A nanobody against a HEPN domain protein

The surface that this nanobody covered was largely helical, with a cluster of acidic side chains, an arginine on a nearby loop, and a hydrophobic patch to one side. It belonged to a HEPN domain-containing protein from Betaproteobacteria. Every structure and every change in binding described here was computed, and none was measured.

The target sequence: MKSALDLARRYLELADRDIVAFSKMKDDPDFHATTTCFHAQQGIEKCLKAVLVLHGIAFRKTHDLDELVDLLIARQIPHPFESTTLSVMNPYAVLLRYEDIEFAGVTPAEADKIVALVRRWAGEVVK

The starting nanobody: QVQLVESGGGLVQAEGSLRLSCLVSGDLFSTSKLGWYRQAPGKQREFVARIYPDGDTLYADSVRGRFTISKDNSKKTLYLQMGSLQPEDTAVYYCRLSSFGGYWGQGTQVTVSS

Structure prediction before any mutation:
Amino acid sequence: MKSALDLARRYLELADRDIVAFSKMKDDPDFHATTTCFHAQQGIEKCLKAVLVLHGIAFRKTHDLDELVDLLIARQIPHPFESTTLSVMNPYAVLLRYEDIEFAGVTPAEADKIVALVRRWAGEVVK
Amino acid sequence: QVQLVESGGGLVQAEGSLRLSCLVSGDLFSTSKLGWYRQAPGKQREFVARIYPDGDTLYADSVRGRFTISKDNSKKTLYLQMGSLQPEDTAVYYCRLSSFGGYWGQGTQVTVSS
């Protein structure tokens, strides 16, 4: 039987796979920034899900970071970022999967700061 | 291009009610997650309520039981019915459409006097 902590740790393991991919790609000009930032977005998403699972909070199948953060806020779970800090990453989950649409986005360097913030927080919560 | 325009804010006495509206241009309304957020003076913007395309809702604990989010797809309008208002509900209220990083309205002021 898997505990909530076991499931949360599994989400962090999966997040780290995306974060490692992002880290190897972020300084390599052979990778398009959209592809690189997709992995940043996936890493952030899985960190949020790890914390939600740890607290027993159900969530829909979603890539929408706003939805996941709203669940944290609605359940009063402490987090070190504002409601709009993560929303800049949402397009990367959608555009890479379905369409090639131009949009104003973040640089890999800006994405790196967000990834680091969220991963550190998730690691402190999910010990 | 998506534009959101809030209306219905104003001054109201404690225990009073207000209904906010948000008119959304474009064709993303019925398929998008929609929500209300608020920002009180000196505080960070906070989540109030969300409505999903299927009609499911989510509320912040501070407003549960007092506020109701709803929408009318034919009018492309999002609503927030606010009841039992308290001075702590004083804020600028923003509507949001969650697509492509999110779209925000310019906000409408709600002031609740004691």

Residues are numbered sequentially along each chain, rather than by an antibody scheme. At the outset, the binder's Lys33, Arg50 and Arg96 formed salt bridges within the target's acidic cluster of Asp64, Asp66, Glu67 and Asp70. The binder's Asp54 and Asp56 paired with the target's Arg60, while its Phe100 lay on the hydrophobic patch. Each variant was made from the parent, meaning the best design up to that point, and all substitutions were in the binder.

1. We began in CDR2 with Arg50→Lys and Tyr52→Met. Arg50 had formed salt bridges with the target's Asp64 and Asp70, while Tyr52 had rested against its Arg60 and hydrogen-bonded to its Glu67. The prediction was a binder far less potent than the parent. No reliable pose emerged, perhaps because lysine offers fewer hydrogen bonds than arginine and methionine lacks both ring and hydroxyl.

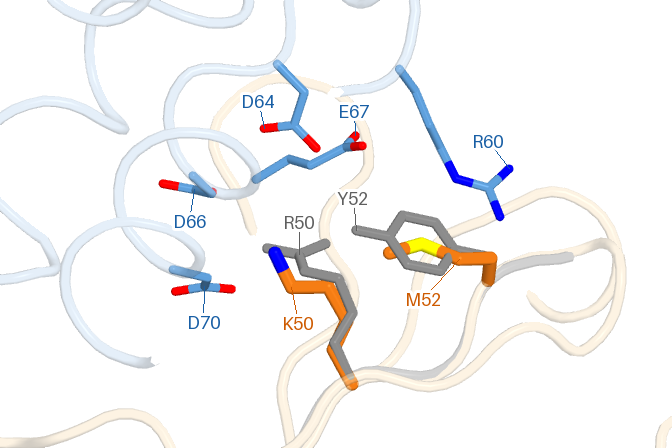
Arg50→Lys and Tyr52→Met overlaid on the parent's pose near the target's Arg60, Asp64, Glu67 and Asp70, with old side chains gray, new ones orange and target residues blue. These views use one predicted model apiece and draw its polar contacts as dashes; the text goes by what most predictions agree on, which may be fewer bonds.

2. Next came Arg50→Asn with Leu58→Gln, the leucine having lain against the target's Asp70, Leu71 and Ala74. This variant lost heavily to the parent on predicted affinity. It could not be placed with confidence, plausibly because a short, neutral asparagine could not replace the arginine's salt bridges.

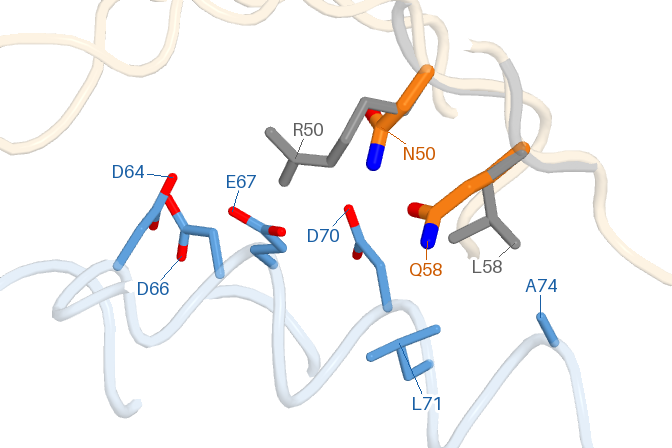
Arg50→Asn and Leu58→Gln overlaid on the parent's pose near the target's Asp64, Asp70, Leu71 and Ala74.

3. Tyr52→Phe removed the hydroxyl beside the target's Glu67, and Phe100→Ser replaced a CDR3 ring that had touched the target's Leu95 and Ile101. The computed outcome was a large loss. The binding mode was again uncertain, and either the missing hydrogen bond or the missing hydrophobic bulk could have been responsible.

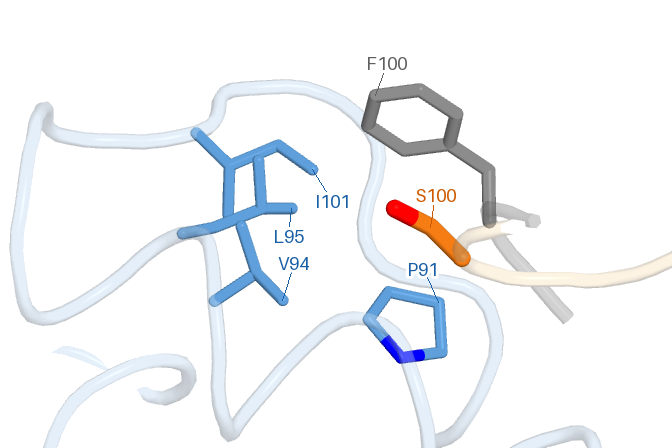
Phe100→Ser beside the target's Pro91, Val94, Leu95 and Ile101.

4. In CDR3 came Arg96→Lys and Gly101→Leu. The arginine had paired with the target's Asp66, and the glycine had grazed its Asn90 and Pro91. The modelled hold on the target became tighter. Lys96 kept the salt bridge and Leu101 only brushed Pro91, while the binder's Phe47 and Arg50 gained packing on the target's Ala74 and Asp70, respectively. The interface may have settled more favorably, though neither substitution could be credited alone. Both were carried forward.

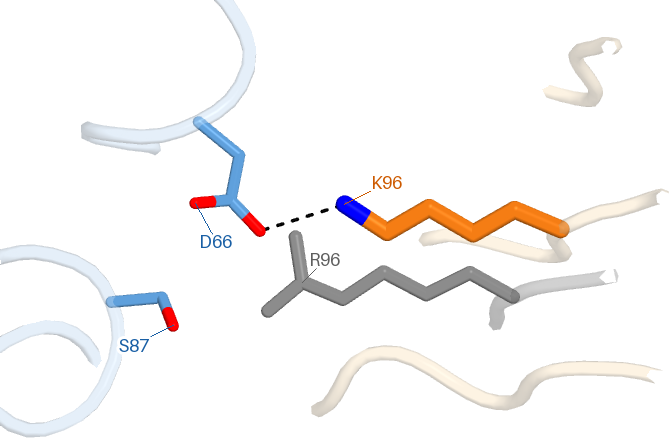
Arg96→Lys beside the target's Asp66 and Ser87.

5. Lys33→Tyr changed the CDR1 residue that had formed salt bridges with the target's Asp64 and Glu67, and Tyr52→Gln changed the ring against its Arg60. The predicted complex appeared much less stable than the parent's. The pose moved, Tyr33 lay against Arg60 and Glu67, and Gln52 found no lasting partner. The binder's Asp54 also lost Arg60, so forfeited charge pairs probably contributed.

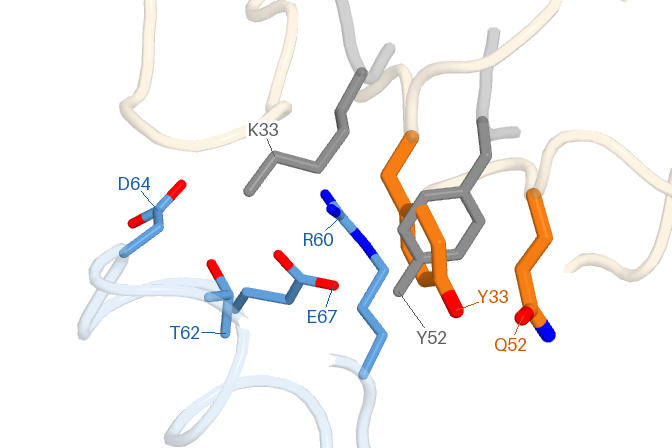
Lys33→Tyr and Tyr52→Gln near the target's Arg60, Asp64 and Glu67.

6. Arg50→Ser was combined with Ser98→Lys. In this parent the arginine had paired with the target's Asp70, and the serine had skimmed its Asp64. Expected affinity decreased sharply. Ser50 made no stable contact, and Lys98 took up a salt bridge with Asp70. Supplying a positive charge from another position apparently did not make up for the arginine.

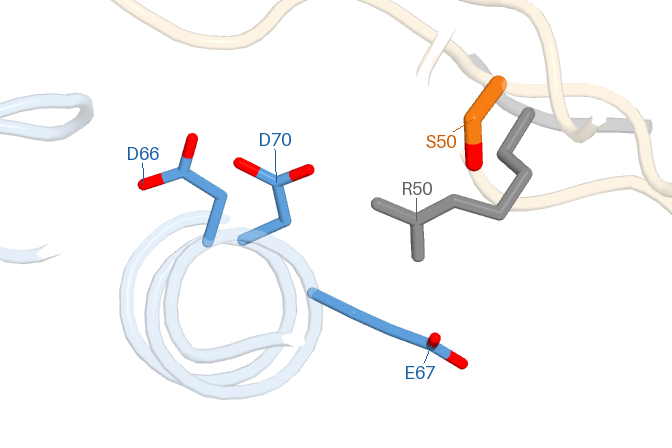
Arg50→Ser beside the target's Asp66, Glu67 and Asp70.

7. Tyr52→Lys and Leu101→Phe replaced the ring between the target's Arg60 and Glu67 and the leucine at the edge of its Pro91. Modelling suggested a far less potent binder, with no dependable pose. Although lysine could in principle pair with Glu67, it offered no flat face to Arg60 and may have been repelled by it.

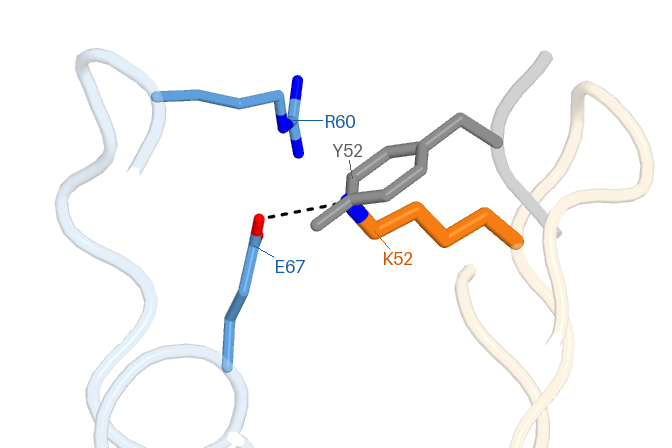
Tyr52→Lys beside the target's Arg60 and Glu67.

8. Tyr52→Asn shortened that same partner of Arg60 and Glu67. With it, Phe100→Tyr added a hydroxyl to a ring that had covered the target's Pro91, Val94 and Ile101. On computed affinity the variant fell far behind the parent, and its placement was unresolved. Asparagine was probably too small to stand in for tyrosine, which left the effect at position 100 unknown.

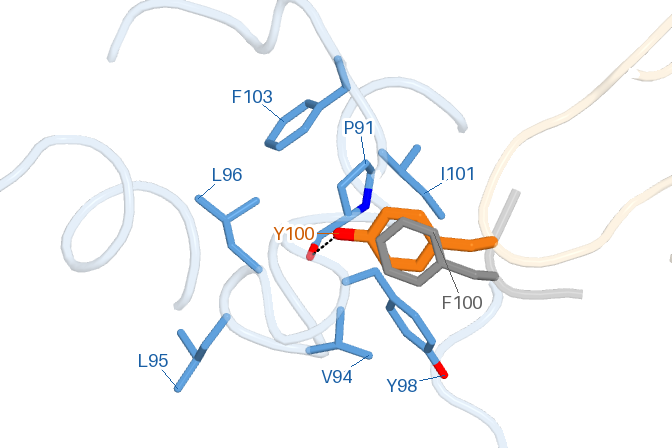
Phe100→Tyr among the target's Pro91, Val94, Leu95 and Ile101.

9. Asp56→Phe removed a salt bridge partner of the target's Arg60, and Leu101→Phe again enlarged the residue near its Pro91. The predicted result was a substantial loss. Phe56 rested on Arg60, and Phe101 met the target's Pro91 and Phe103. However, the binder's Lys33 lost its bridge to Glu67, and Arg50 lost packing on Glu67 and Asp70. The added hydrophobic contact seemingly could not repay the disruption around the charged residues.

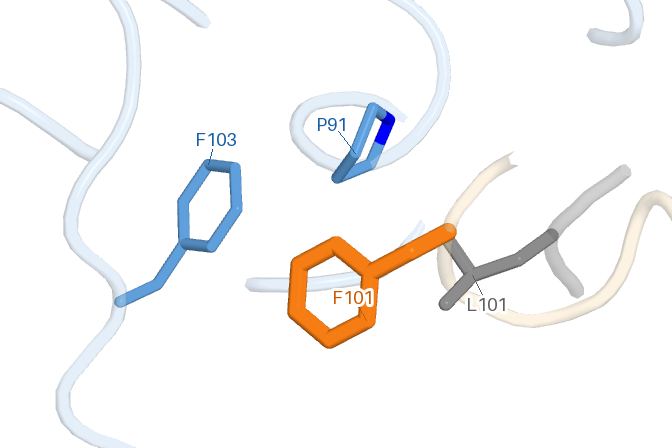
Leu101→Phe beside the target's Pro91 and Phe103.

10. Tyr52→Arg and Asp54→Gly altered two residues that had engaged the target's Arg60, one by packing and one by a salt bridge. The computed grip was much looser, and no trustworthy pose was found. Adding a positive charge while removing a negative one likely made this loop a poor neighbor for Arg60.

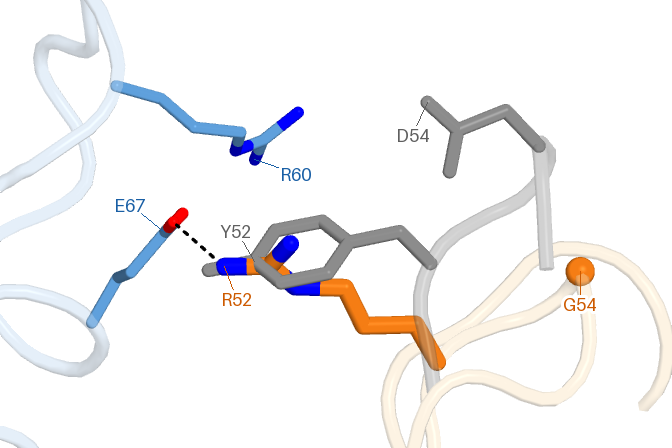
Tyr52→Arg and Asp54→Gly near the target's Arg60 and Glu67.

11. Phe100→Ile and Leu101→Gly reduced the bulk of CDR3, where the ring had covered the target's Pro91, Val94 and Ile101 and the leucine had grazed Pro91. The modelled complex appeared about as stable as the parent's. Ile100 kept Pro91 and Val94, Gly101 made no steady contact, and the binder's Trp104 regained packing on the target's Thr84. A branched aliphatic side chain seemed adequate for this patch, but the parent was retained.

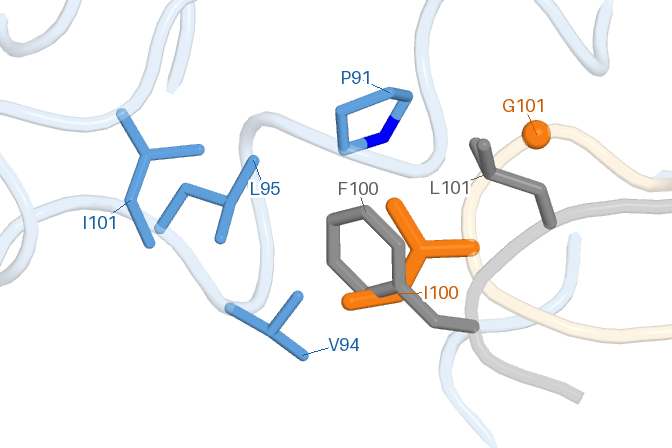
Phe100→Ile and Leu101→Gly near the target's Pro91, Val94, Leu95 and Ile101.

12. Leu58→Val shortened a residue touching the target's Leu71, and Lys96→Arg restored the original partner of its Asp66. Predicted affinity decreased. Val58 fell out of contact, Arg96 kept the salt bridge, and the binder's Phe47 lost the target's Ala74. Together with variant 4, this hinted at a preference for lysine at position 96, though the contacts did not explain why.

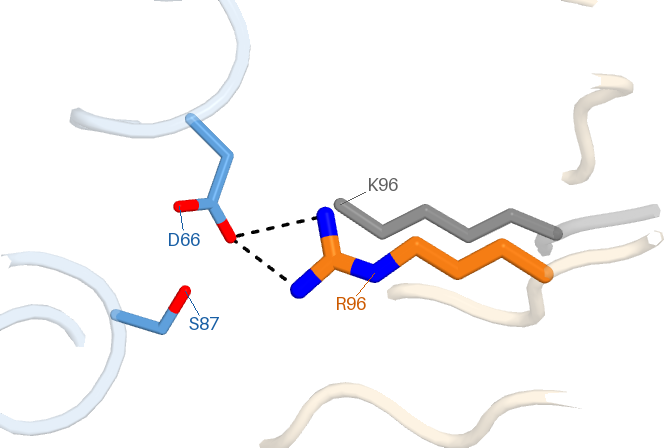
Lys96→Arg beside the target's Asp66 and Ser87.

13. Tyr52→Arg, at the contact with the target's Arg60 and Glu67, was now paired with Phe100→Trp over its Pro91, Val94 and Ile101. The calculation pointed to much lower potency and yielded no credible pose. The arginine, shared with variant 10, was the likelier cause, although tryptophan might also have crowded the patch.

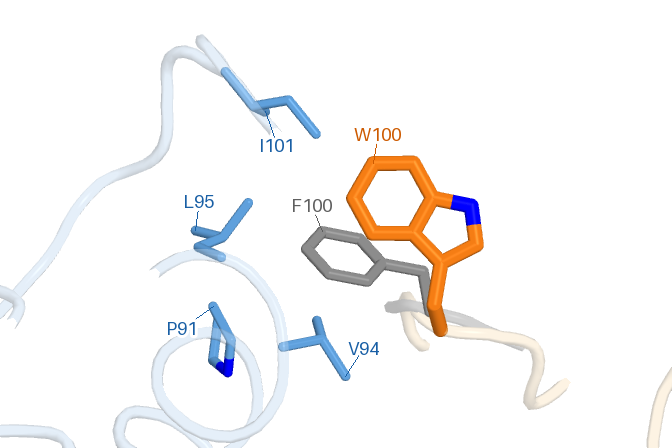
Phe100→Trp overlaid on the parent's pose near the target's Pro91, Val94, Leu95 and Ile101.

14. Tyr52→Asn and Phe100→Arg replaced the same two rings, one against the target's Arg60 and the other on its hydrophobic patch. The parent won by a wide margin on expected affinity. The variant had no well-defined position on the target. As in variant 8, asparagine was suspect, and a charge on a nonpolar surface may have added to the cost.

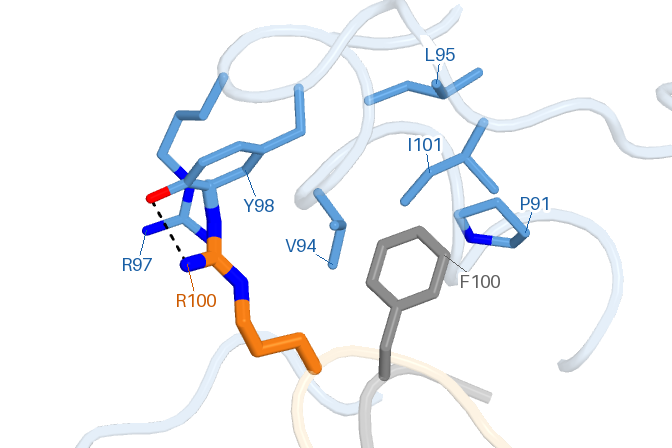
Phe100→Arg near the target's Pro91, Val94, Arg97 and Ile101.

15. Tyr52→Trp enlarged the ring at the target's Arg60 and Glu67, and Tyr59→Val replaced a residue with only a glancing contact to its Ala74. The predicted outcome was a gain. Trp52 preserved both the packing and the hydrogen bond to Glu67, while Val59 stayed peripheral. The binder's Arg50 recovered its bridge to Asp64, and the backbone of its Phe47 hydrogen-bonded to the target's Ser83. Like tyrosine, tryptophan combines an aromatic face with a hydrogen bond donor, which probably explained its fit, though valine may have shared in the gain. This variant became the parent.

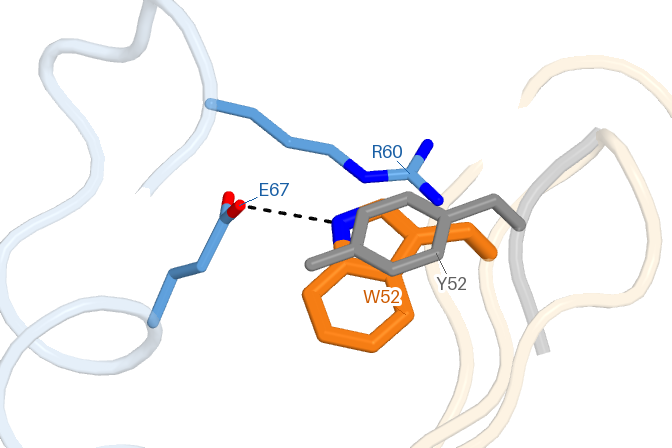
Tyr52→Trp beside the target's Arg60 and Glu67.

16. Leu58→Glu was joined by Phe100→Ile. In this parent the leucine had touched the target's Asp70, Leu71 and Ala74, and the phenylalanine its Val94 and Ile101. The modelled hold was tighter. The pose shifted, leaving Glu58 just within reach of Arg60 and Ile100 on Pro91 and Val94. The binder's framework Gln44 left the target's Glu82 to pack on Ile73 and hydrogen-bond to His79. Attraction to Arg60 or the new seating may have helped, but the two substitutions were not separated. Both were kept.

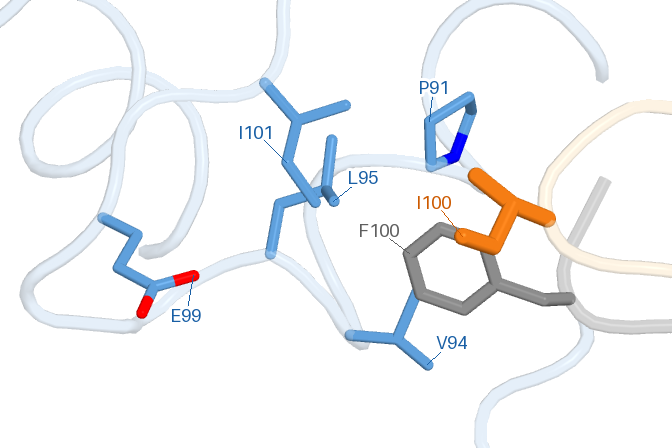
Phe100→Ile near the target's Pro91, Val94, Leu95 and Ile101.

Variant 16 was the best design overall, with a confidently modelled interface and predicted binding far stronger than at the start. It carried Tyr52→Trp, Leu58→Glu, Tyr59→Val, Arg96→Lys, Phe100→Ile and Gly101→Leu.

The final sequence: QVQLVESGGGLVQAEGSLRLSCLVSGDLFSTSKLGWYRQAPGKQREFVARIWPDGDTEVADSVRGRFTISKDNSKKTLYLQMGSLQPEDTAVYYCKLSSILGYWGQGTQVTVSS

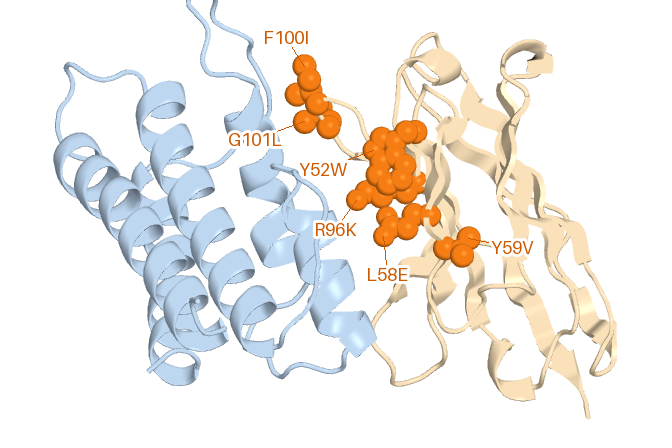
The whole final complex, with the target pale blue, the binder pale orange, and side chains that differ from the start as orange spheres.

What, then, did this target want? Since substitutions came in pairs, the preferences at single positions remained inferences. The predictions favored positive side chains facing the target's acidic cluster: the binder's Lys33 for Asp64 and Glu67, Arg50 for Asp70, and Lys96 for Asp66. The binder's framework supported these, with Tyr37 and Phe47 at the target's Asp70 and Gln44 at its Ile73 and His79.

Beside the target's Arg60, they favored tyrosine or tryptophan at binder position 52, with acidic residues nearby, although only the tryptophan's packing on Arg60 persisted in the final model. On the hydrophobic patch, isoleucine or phenylalanine at binder position 100 suited the target's Pro91 and Val94, and the binder's Leu101 ended up against its Phe103. The predictions argued against replacing Lys33 or Arg50, stripping the aspartates near Arg60, or giving position 52 anything other than an aromatic ring able to donate a hydrogen bond.